# A minibinder against a Bacteroidales GIN domain protein

The target is a putative auto-transporter adhesin head GIN domain-containing protein from Bacteroidales, possibly just one domain of it.

Target sequence: MKKVALFLAGLGFCLMSQAEEPVKNFYFAGYKAVFIPSDTFRVEVGNPELGTRKLKDGILSFTLKDASGKMPKDVVYIYTNDIHRISMSYSELIADQSFSVDSLSISLAAGSMGTMNVKAKYLHVSAGAGSQLILKGETDVLDCTTKGNSCVNTNELKVRKKECKE

Starting binder: GGKNFTKKQIKFAMDLVEFYKDEIEKSKDSPSYMETVYEQMMLVLARYISPKSKKKFKKAFEKKSAKKLKKELKKLYKKLEKKLKKLQ

Predicted starting complex, target first:
Amino acid sequence: MKKVALFLAGLGFCLMSQAEEPVKNFYFAGYKAVFIPSDTFRVEVGNPELGTRKLKDGILSFTLKDASGKMPKDVVYIYTNDIHRISMSYSELIADQSFSVDSLSISLAAGSMGTMNVKAKYLHVSAGAGSQLILKGETDVLDCTTKGNSCVNTNELKVRKKECKE
Amino acid sequence: GGKNFTKKQIKFAMDLVEFYKDEIEKSKDSPSYMETVYEQMMLVLARYISPKSKKKFKKAFEKKSAKKLKKELKKLYKKLEKKLKKLQ
């Protein structure tokens, strides 16, 4: 299999994407992000010219050029078997199939909305600035914070252990 | 800034500032995480930040100082708060 140089950083960027650390941290501004369980890591971007894709130290980010105050205008599909962190602004999260994870952190802001189906030990959620998130599945521990007219719906989430905040 | 923001837009921006204060704090022990948060934060907050303030944010990021970044976010919050009161 031949390595191909990516034009923006040419050879270096392409080579790094072929031999990189596991990607478990995902950041989005202005995207509809669809997470699909898979044993093989793969990323598909709808319209690559609409934003920038950056990969550094296991952190993958997608930033739409004109994200502020707009509905998501592009989609990215993430095929993976592990997720540690998702952070979103002006975005939509779709993760309808269950992900089994140890610890997962989800942060939504700027009118982001979504659904996350997960089986976790530790689930940390922060929603602000008009964001809405539906959580499904189960977790041992849930740490959830909402601000700024935001909502995290846990009606379909089973939480097995008490929070130890006393 | 010289932009005319509505009350809703200012409150939304203030909520965003609080969100990024928390994201910066969460990133304080990881330079790569802080860089990603900083880059997206500056794009998301661009319309609310004066050119002079952008330079201060950049200096704080170059020092990798969560404390200084949060200080600049607090200054922005106060500016937005003053704008909100003027619309009362």
């Amino acid at each position: 299999m031949k390595k191909v140089a990516l034009f923006l950083a040419g050879l270096g960027f392409c080579l790094m994407s072929q031999a990189e650390e596991p990607v478990k941290n995902f950041y989005f501004a202005g995207y509809k992000a669809v997470f699909i369980p898979s044993d093989t890591f793969r990323v598909e971007v709808g319209n690559p010219e609409l934003g920038t894709r950056k990969l550094k130290d296991g952190i993958l980010s997608f930033t739409l050029k004109d994200a502020s105050g707009k509905m998501p205008k592009d989609v990215v599909y993430i095929y993976t078997n592990d997720i540690h962190r998702i952070s979103m602004s002006y975005s939509e999260l779709i993760a309808d199939q269950s992900f089994s994870v140890d610890s997962l952190s989800i942060s939504l802001a700027a009118g982001s909305m979504g659904t996350m189906n997960v089986k976790a030990k530790y689930l940390h959620v922060s929603a602000g600035a008009g964001s809405q998130l539906i959580l499904k599945g189960e977790t041992d521990v849930l740490d959830c914070t909402t601000k700024g007219n935001s909502c995290v719906n846990t009606n379909e989430l089973k939480v097995r252990k008490k929070e130890c905040k006393e | 800034g010289g932009k005319n923001f509505t009350k809703k837009q200012i409150k939304f921006a203030m909520d965003l500032v609080e969100f990024y204060k928390d994201e910066i704090e969460k990133s304080k022990d990881s330079p790569s995480y802080m860089e990603t948060v900083y880059e997206q934060m500056m794009l998301v907050l661009a319309r609310y930040i004066s050119p002079k303030s952008k330079k201060k944010f950049k200096k704080a990021f170059e020092k990798k100082s969560a404390k200084k970044l949060k200080k600049e976010l607090k200054k922005l919050y106060k500016k937005l708060e003053k704008k909100l009161k003027k619309l009362q």

All structures and effects described here come from computational prediction rather than measurement, and real binding may differ.

## The binder's second helix

The first candidate carries two mutations in the binder's helix 2, Gln40 to Tyr and Val44 to Asn, and its predicted recognition of the target is far poorer than that of the starting design. Gln40 lies against the target's Tyr27 and Ala29 and hydrogen bonds to Thr63, while Val44 rests on the target's Tyr90. With both replaced, the binder cannot be placed with any confidence. The tyrosine may be too bulky, or the asparagine too polar beside an aromatic ring, but we cannot separate the two. The starting design remains the current lead.

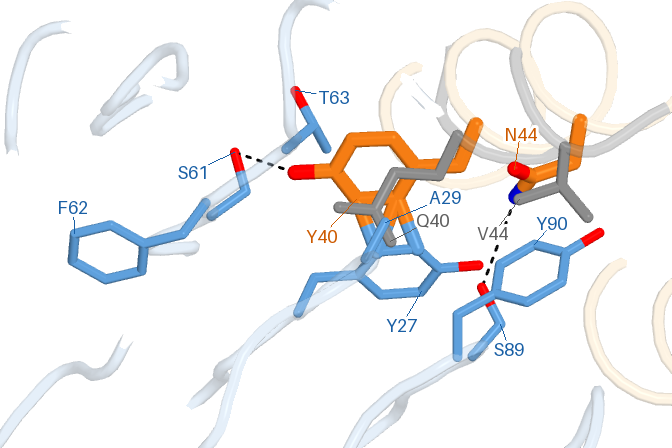
Gln40 to Tyr and Val44 to Asn near the target's Tyr27, Ala29, Thr63 and Tyr90, with old side chains in gray, new ones in orange and target residues in blue. Throughout, dashed lines are the polar contacts of just the one model drawn; the text counts only contacts that most of the models share.

On this prediction, Glu39 to Trp would make binding weaker. The glutamate forms a salt bridge with the target's Lys54, whereas the tryptophan finds no stable partner. Nearby, the binder's Thr36 loses the target's Ile59, and Gln40 loses its hydrogen bond to Thr63. A large neutral ring is presumably a poor substitute for a carboxylate facing a lysine, and Glu39 stays.

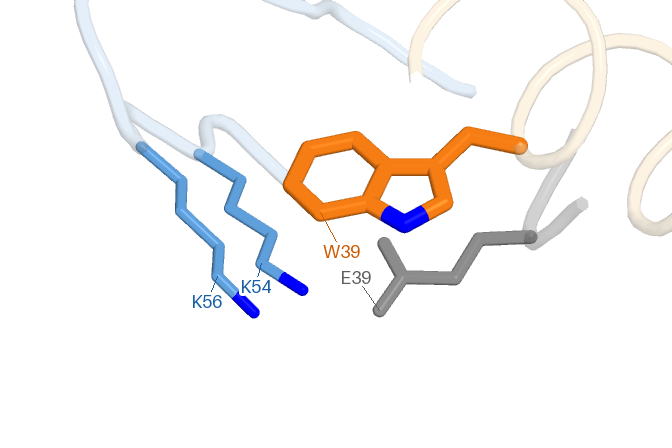
Glu39 to Trp, with the target's Lys54 and Lys56.

Set the Glu35 to Val candidate against the current lead, and the candidate is expected to bind more weakly. Glu35 sits a turn earlier on the helix and pairs with two target lysines, Lys54 and Lys56. Valine is short and uncharged and engages neither. This basic patch seems to want acidic partners, and the mutation is dropped.

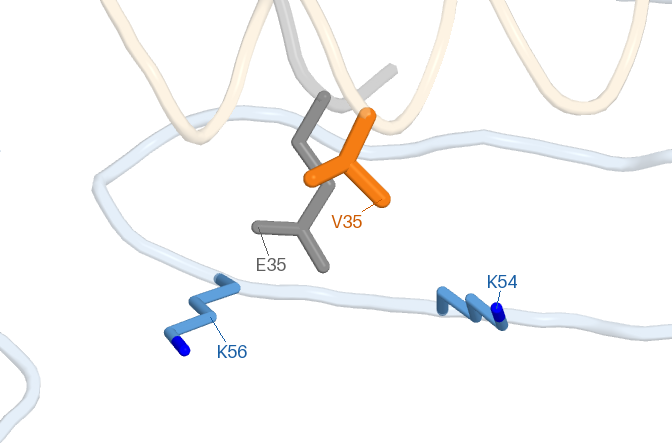
Glu35 to Val beside the target's Lys54 and Lys56.

When Gln40 to Leu is introduced into the current lead, predicted binding improves. Leucine cannot make the glutamine's hydrogen bond to the target's Thr63, but it packs against that residue and against Tyr27. The binder's Val44 also picks up the target's Ser89, while Tyr33 gives up a hydrogen bond to Arg85. My reading is that a medium-sized nonpolar side chain is easier to bury here than an amide, which has to shed its water. This candidate becomes the current lead.

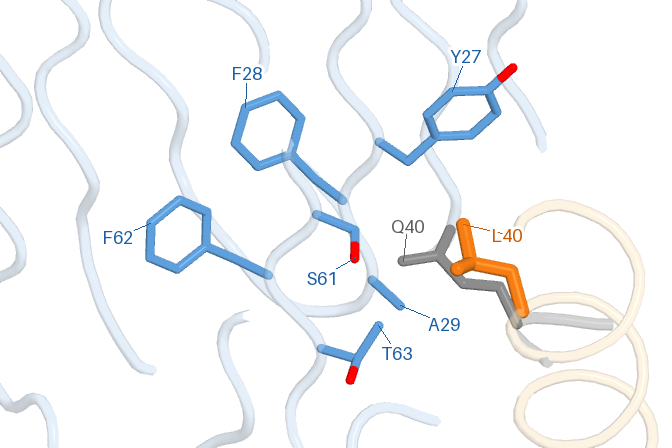
Gln40 to Leu among target residues including Tyr27, Ala29 and Thr63.

After Arg47 to Phe, the computed affinity is much lower. Arg47, farther along helix 2, only grazes the target's Ser68, and the phenylalanine makes no lasting contact. The binder's Asp15 also slips off the target's Gly148. Such small changes in contact do not explain so large a loss. Arg47 is retained.

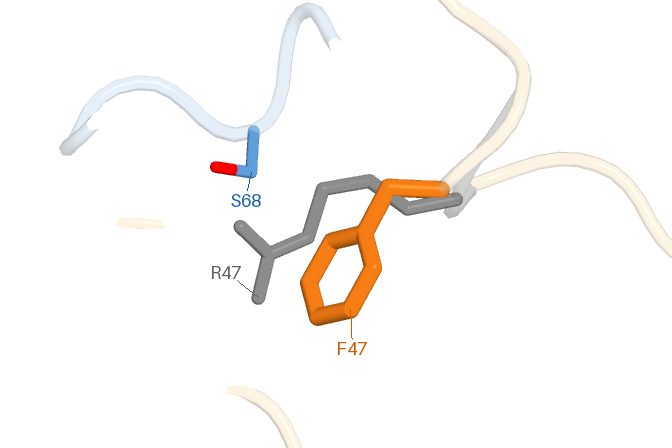
Arg47 to Phe, with the target's Ser68.

## Binder positions 12 and 33

In the Phe12 to His candidate, predicted recognition of the target is poorer than in the current lead. Phe12, on helix 1, covers three target loop residues, Tyr90, Ala110 and Ala129. Histidine keeps the two alanines but loses the tyrosine, and the binder's Asp15 again leaves Gly148. The smaller, more polar ring probably covers this hydrophobic patch less well, so Phe12 stays.

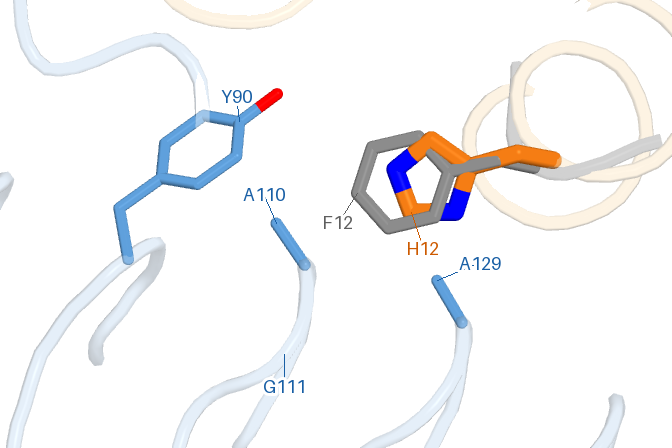
Phe12 to His against the target's Tyr90, Ala110 and Ala129.

Tyr33 to Met, by this prediction, would make binding much stronger. In the current lead this helix 2 tyrosine hydrogen bonds to the target's Asn25 and packs against Asn25, Ile59 and Arg85. Methionine merely brushes those residues and Tyr27, so its own contacts do not account for the gain.

Around it, the binder's Glu23 gains a salt bridge to the target's Arg85 and Val37 reaches Tyr27, although the binder's Lys26 comes close to the like charge of Arg85. Perhaps replacing a rigid ring with a flexible chain lets the helices settle better. Asp15 loses Gly148 here too, which makes that contact a poor guide to the outcome. Met33 is carried forward.

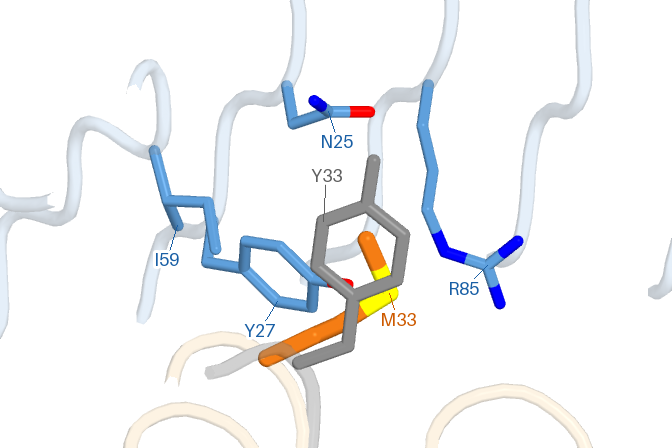
Tyr33 to Met near the target's Asn25, Tyr27, Ile59 and Arg85.

So, Met33 to Arg versus the current lead: the two are predicted to bind about the same. Where methionine touches lightly, arginine packs against the target's Ile59 and Arg85, at the price of bringing two positive charges together. The binder's Glu23 loses its salt bridge to Arg85, and Lys26 is no longer close to that arginine. These gains and costs may roughly cancel. The current lead keeps Met33.

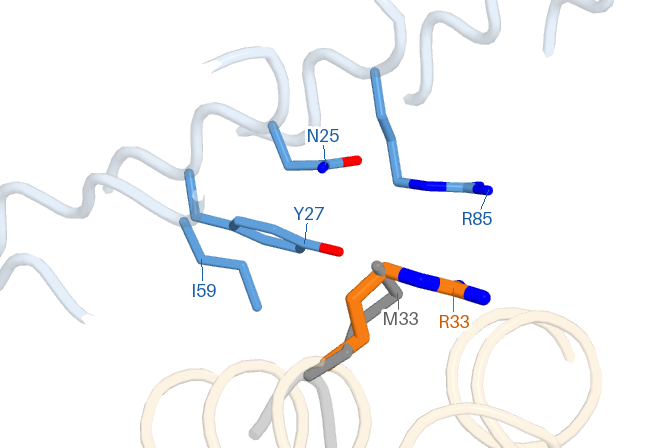
Met33 to Arg, with the target's Asn25, Tyr27, Ile59 and Arg85.

## The face of helix 1

When Leu16 to Phe and Phe19 to Val enter the current lead together, modelled binding declines. Position 16 shifts from the target's Ala110 and Ala129 to Ala109 and Ala110. Phe19 lies across the target strand at Ser107, Leu108 and Ala109, whereas valine reaches only Gly128. The binder's Tyr20 and Val44 both lose the target's Ser89. A ring at 16 apparently does not make up for the one removed from 19, though either mutation could be responsible. Neither is kept.

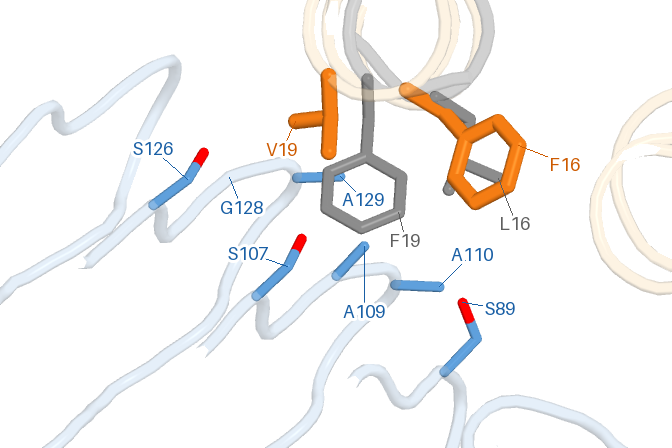
Leu16 to Phe and Phe19 to Val over target residues including Ser107, Ala109, Ala110, Gly128 and Ala129.

After Phe12 to Val with Tyr20 to His, the expected affinity is much lower. Valine loses the target's Ala110 and Ala129 and scarcely reaches Tyr90. Histidine drops the hydrogen bond from Tyr20 to the target's Ser89 and finds nothing in its place. The binder's Leu16 trades Ala129 for Tyr90, Phe19 loses Leu108, and Val44 loses Ser89. The result fits the earlier hint that position 12 needs a large hydrophobic ring, but position 20 may contribute too. The current lead is unchanged.

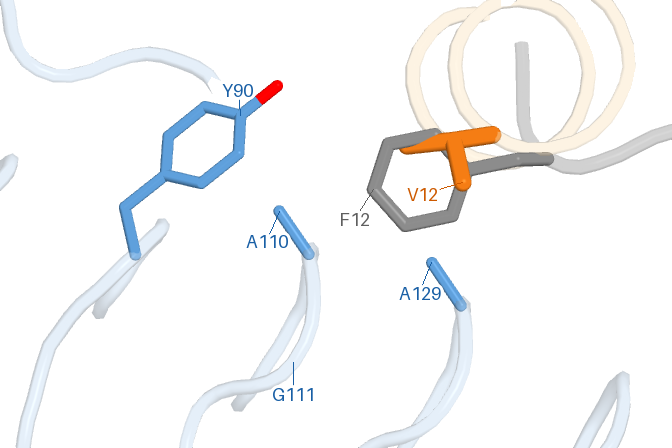
Phe12 to Val near the target's Tyr90, Ala110 and Ala129.

In the Phe19 to Pro candidate, computed recognition is far poorer than in the current lead. The packing on the target's Ser107, Leu108 and Ala109 disappears, and proline holds no contact of its own. Lacking a backbone amide hydrogen, it may also distort helix 1. The binder gains scattered contacts, with Asp15 on the target's Gly148, Met33 on Asn25 and Leu40 on Ala29, but these evidently do not compensate. The mutation is discarded.

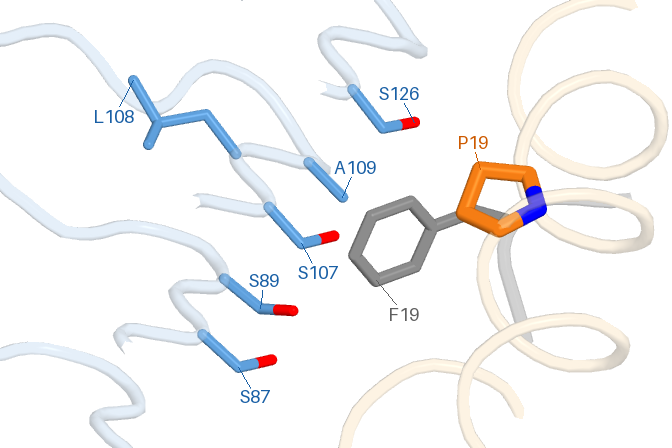
Phe19 to Pro over target residues including Ser107, Leu108 and Ala109.

On this prediction, Phe19 to Leu would make binding much weaker. Leucine touches the target's Ala109 and Gly128 but loses Ser107 and Leu108. The binder's Lys26 is relieved of its closeness to the target's Arg85, to no evident benefit. Since leucine is hydrophobic and comfortable in a helix, I infer that shape matters here: a broad, flat ring can cover a surface of small residues in a way a branched chain cannot. Phe19 stays.

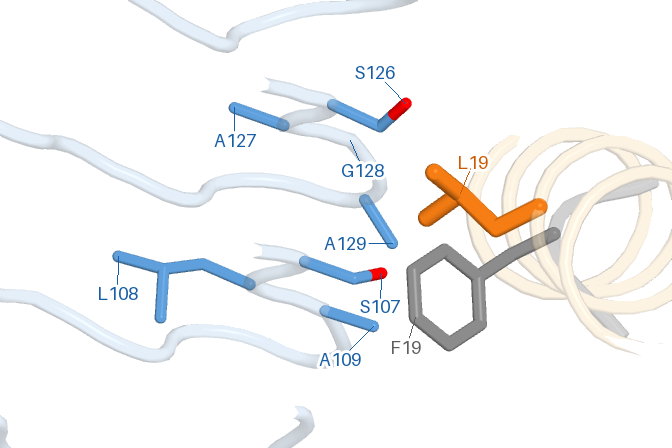
Phe19 to Leu, with the target's Ser107, Leu108, Ala109 and Gly128.

## Across both helices

Compare the candidate carrying Thr36 to Ala and Leu43 to Phe with the current lead, and the candidate is predicted to bind tighter. On helix 2, Ala36 keeps the target's Tyr27 and lets go of Ile59. Leu43 rests only on the target's Thr63, whereas phenylalanine reaches Ala29, Gly30, Leu64, Ala67, Met71 and Tyr90.

On helix 1, the binder's Phe19 extends onto the target's Ser126 and Ala127, and Asp15 regains Gly148, while Glu23 loses its links to Arg85 and Ser87. The ring at 43 appears to fill a largely nonpolar pocket that leucine leaves open, although Ala36 may share the credit. Both mutations pass into the current lead.

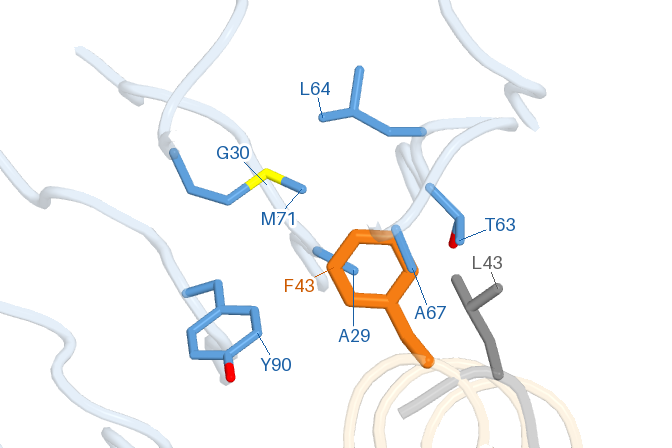
Leu43 to Phe among the target's Ala29, Gly30, Thr63, Leu64, Ala67, Met71 and Tyr90.

When Phe19 to Leu and Glu39 to Ile are introduced together, predicted binding declines sharply. Phe19 now spans the target's Ser107 to Ala109 and Ser126 to Gly128, of which leucine keeps only Ala109 and Gly128. Isoleucine exchanges the salt bridge with the target's Lys54 for packing on Thr63. The binder's Tyr20 also loses Ala109, Lys26 its hydrogen bond to Ser126, and Leu40 its contact with Phe28. Leu19 alone was already very costly, so we cannot tell what Ile39 adds. Neither is adopted.

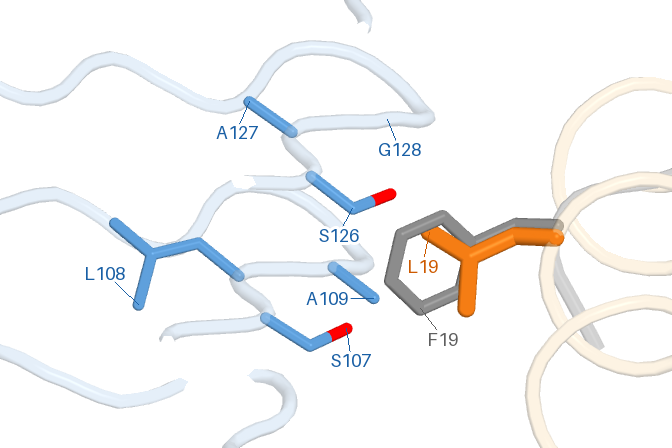
Phe19 to Leu over the target's Ser107 to Ala109 and Ser126 to Gly128.

After Leu16 to Val with Met33 to Arg, the modelled affinity is higher. Valine keeps the leucine's contacts with the target's Ala110 and Ala129. Position 33 moves from the target's Ile59 to Arg85, despite the like charge. The binder's Phe19 loses Leu108, and Arg47 loses a hydrogen bond to the backbone of the target's Ala67. The contacts offer no clear reason for the gain. Arg33 alone made little difference earlier, which hints at Val16, but that was in a different background. The pair is carried forward.

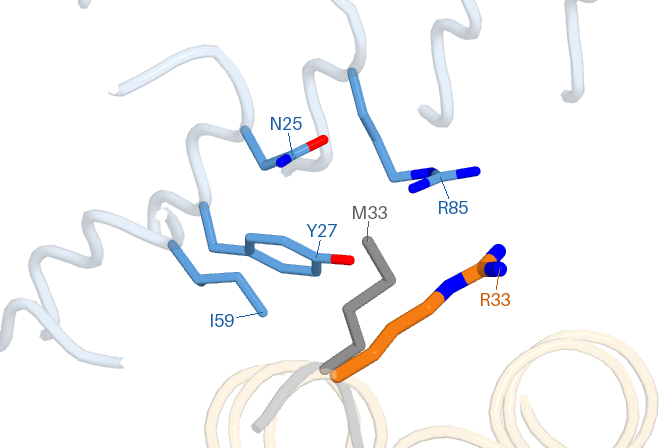
Met33 to Arg beside the target's Ile59 and Arg85.

With Glu18 to Asp and Arg33 to Trp, expected recognition of the target is poorer than in the current lead. Glu18, on helix 1, only skims the target's Lys147, while aspartate forms a salt bridge with it. Tryptophan removes the like-charge pairing with the target's Arg85, still packs on it, and both packs on and hydrogen bonds to Tyr27. The only packing lost is that of the binder's Glu39 on the target's Lys54, so the contacts do not explain the decline. A bulky ring at 33 may be unwelcome, as the tyrosine suggested, but Asp18 cannot be excluded. Both are dropped.

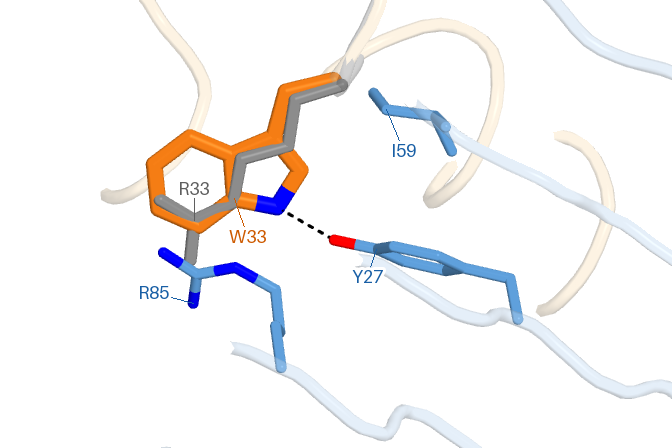
Arg33 to Trp, with the target's Tyr27, Ile59 and Arg85.

## What the target wants

The best design carries Leu16 to Val, Tyr33 to Arg, Thr36 to Ala, Gln40 to Leu and Leu43 to Phe. It is predicted to bind far better than the starting design, with a confidently modelled interface.

Final binder: GGKNFTKKQIKFAMDVVEFYKDEIEKSKDSPSRMEAVYELMMFVLARYISPKSKKKFKKAFEKKSAKKLKKELKKLYKKLEKKLKKLQ

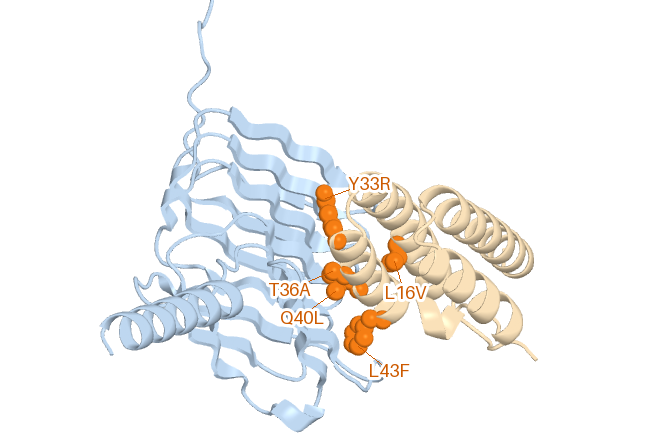
The whole final complex, with the target in pale blue, the binder in pale orange and the side chains that differ from the start as orange spheres.

The predictions favor a hydrophobic center contributed by both helices. On helix 1, that means phenylalanine at 12, over the target's Tyr90, Ala110 and Ala129, and especially at 19, over the strands bearing Ser107 and Ser126. Valine suffices between them at 16. On helix 2, leucine is favored at 40, against the target's Tyr27 to Ala29 and Ser87 to Ser89, with Val44 on Tyr90. Phenylalanine at 43, in the pocket by the target's Leu64 and Met71, is favored in combination with alanine at 36.

Around that center, the predictions favor glutamates at 35 and 39 facing the target's Lys54 and Lys56, and the best design also keeps Asp22 paired with the target's Lys147. Position 33 seems to prefer a flexible chain such as methionine or arginine, and Arg47 is worth keeping despite its sparse contacts.

They argue against smaller side chains at 12 and 19, hydrophobic replacements for the two glutamates, Tyr40 together with Asn44, and probably large aromatic rings at 33.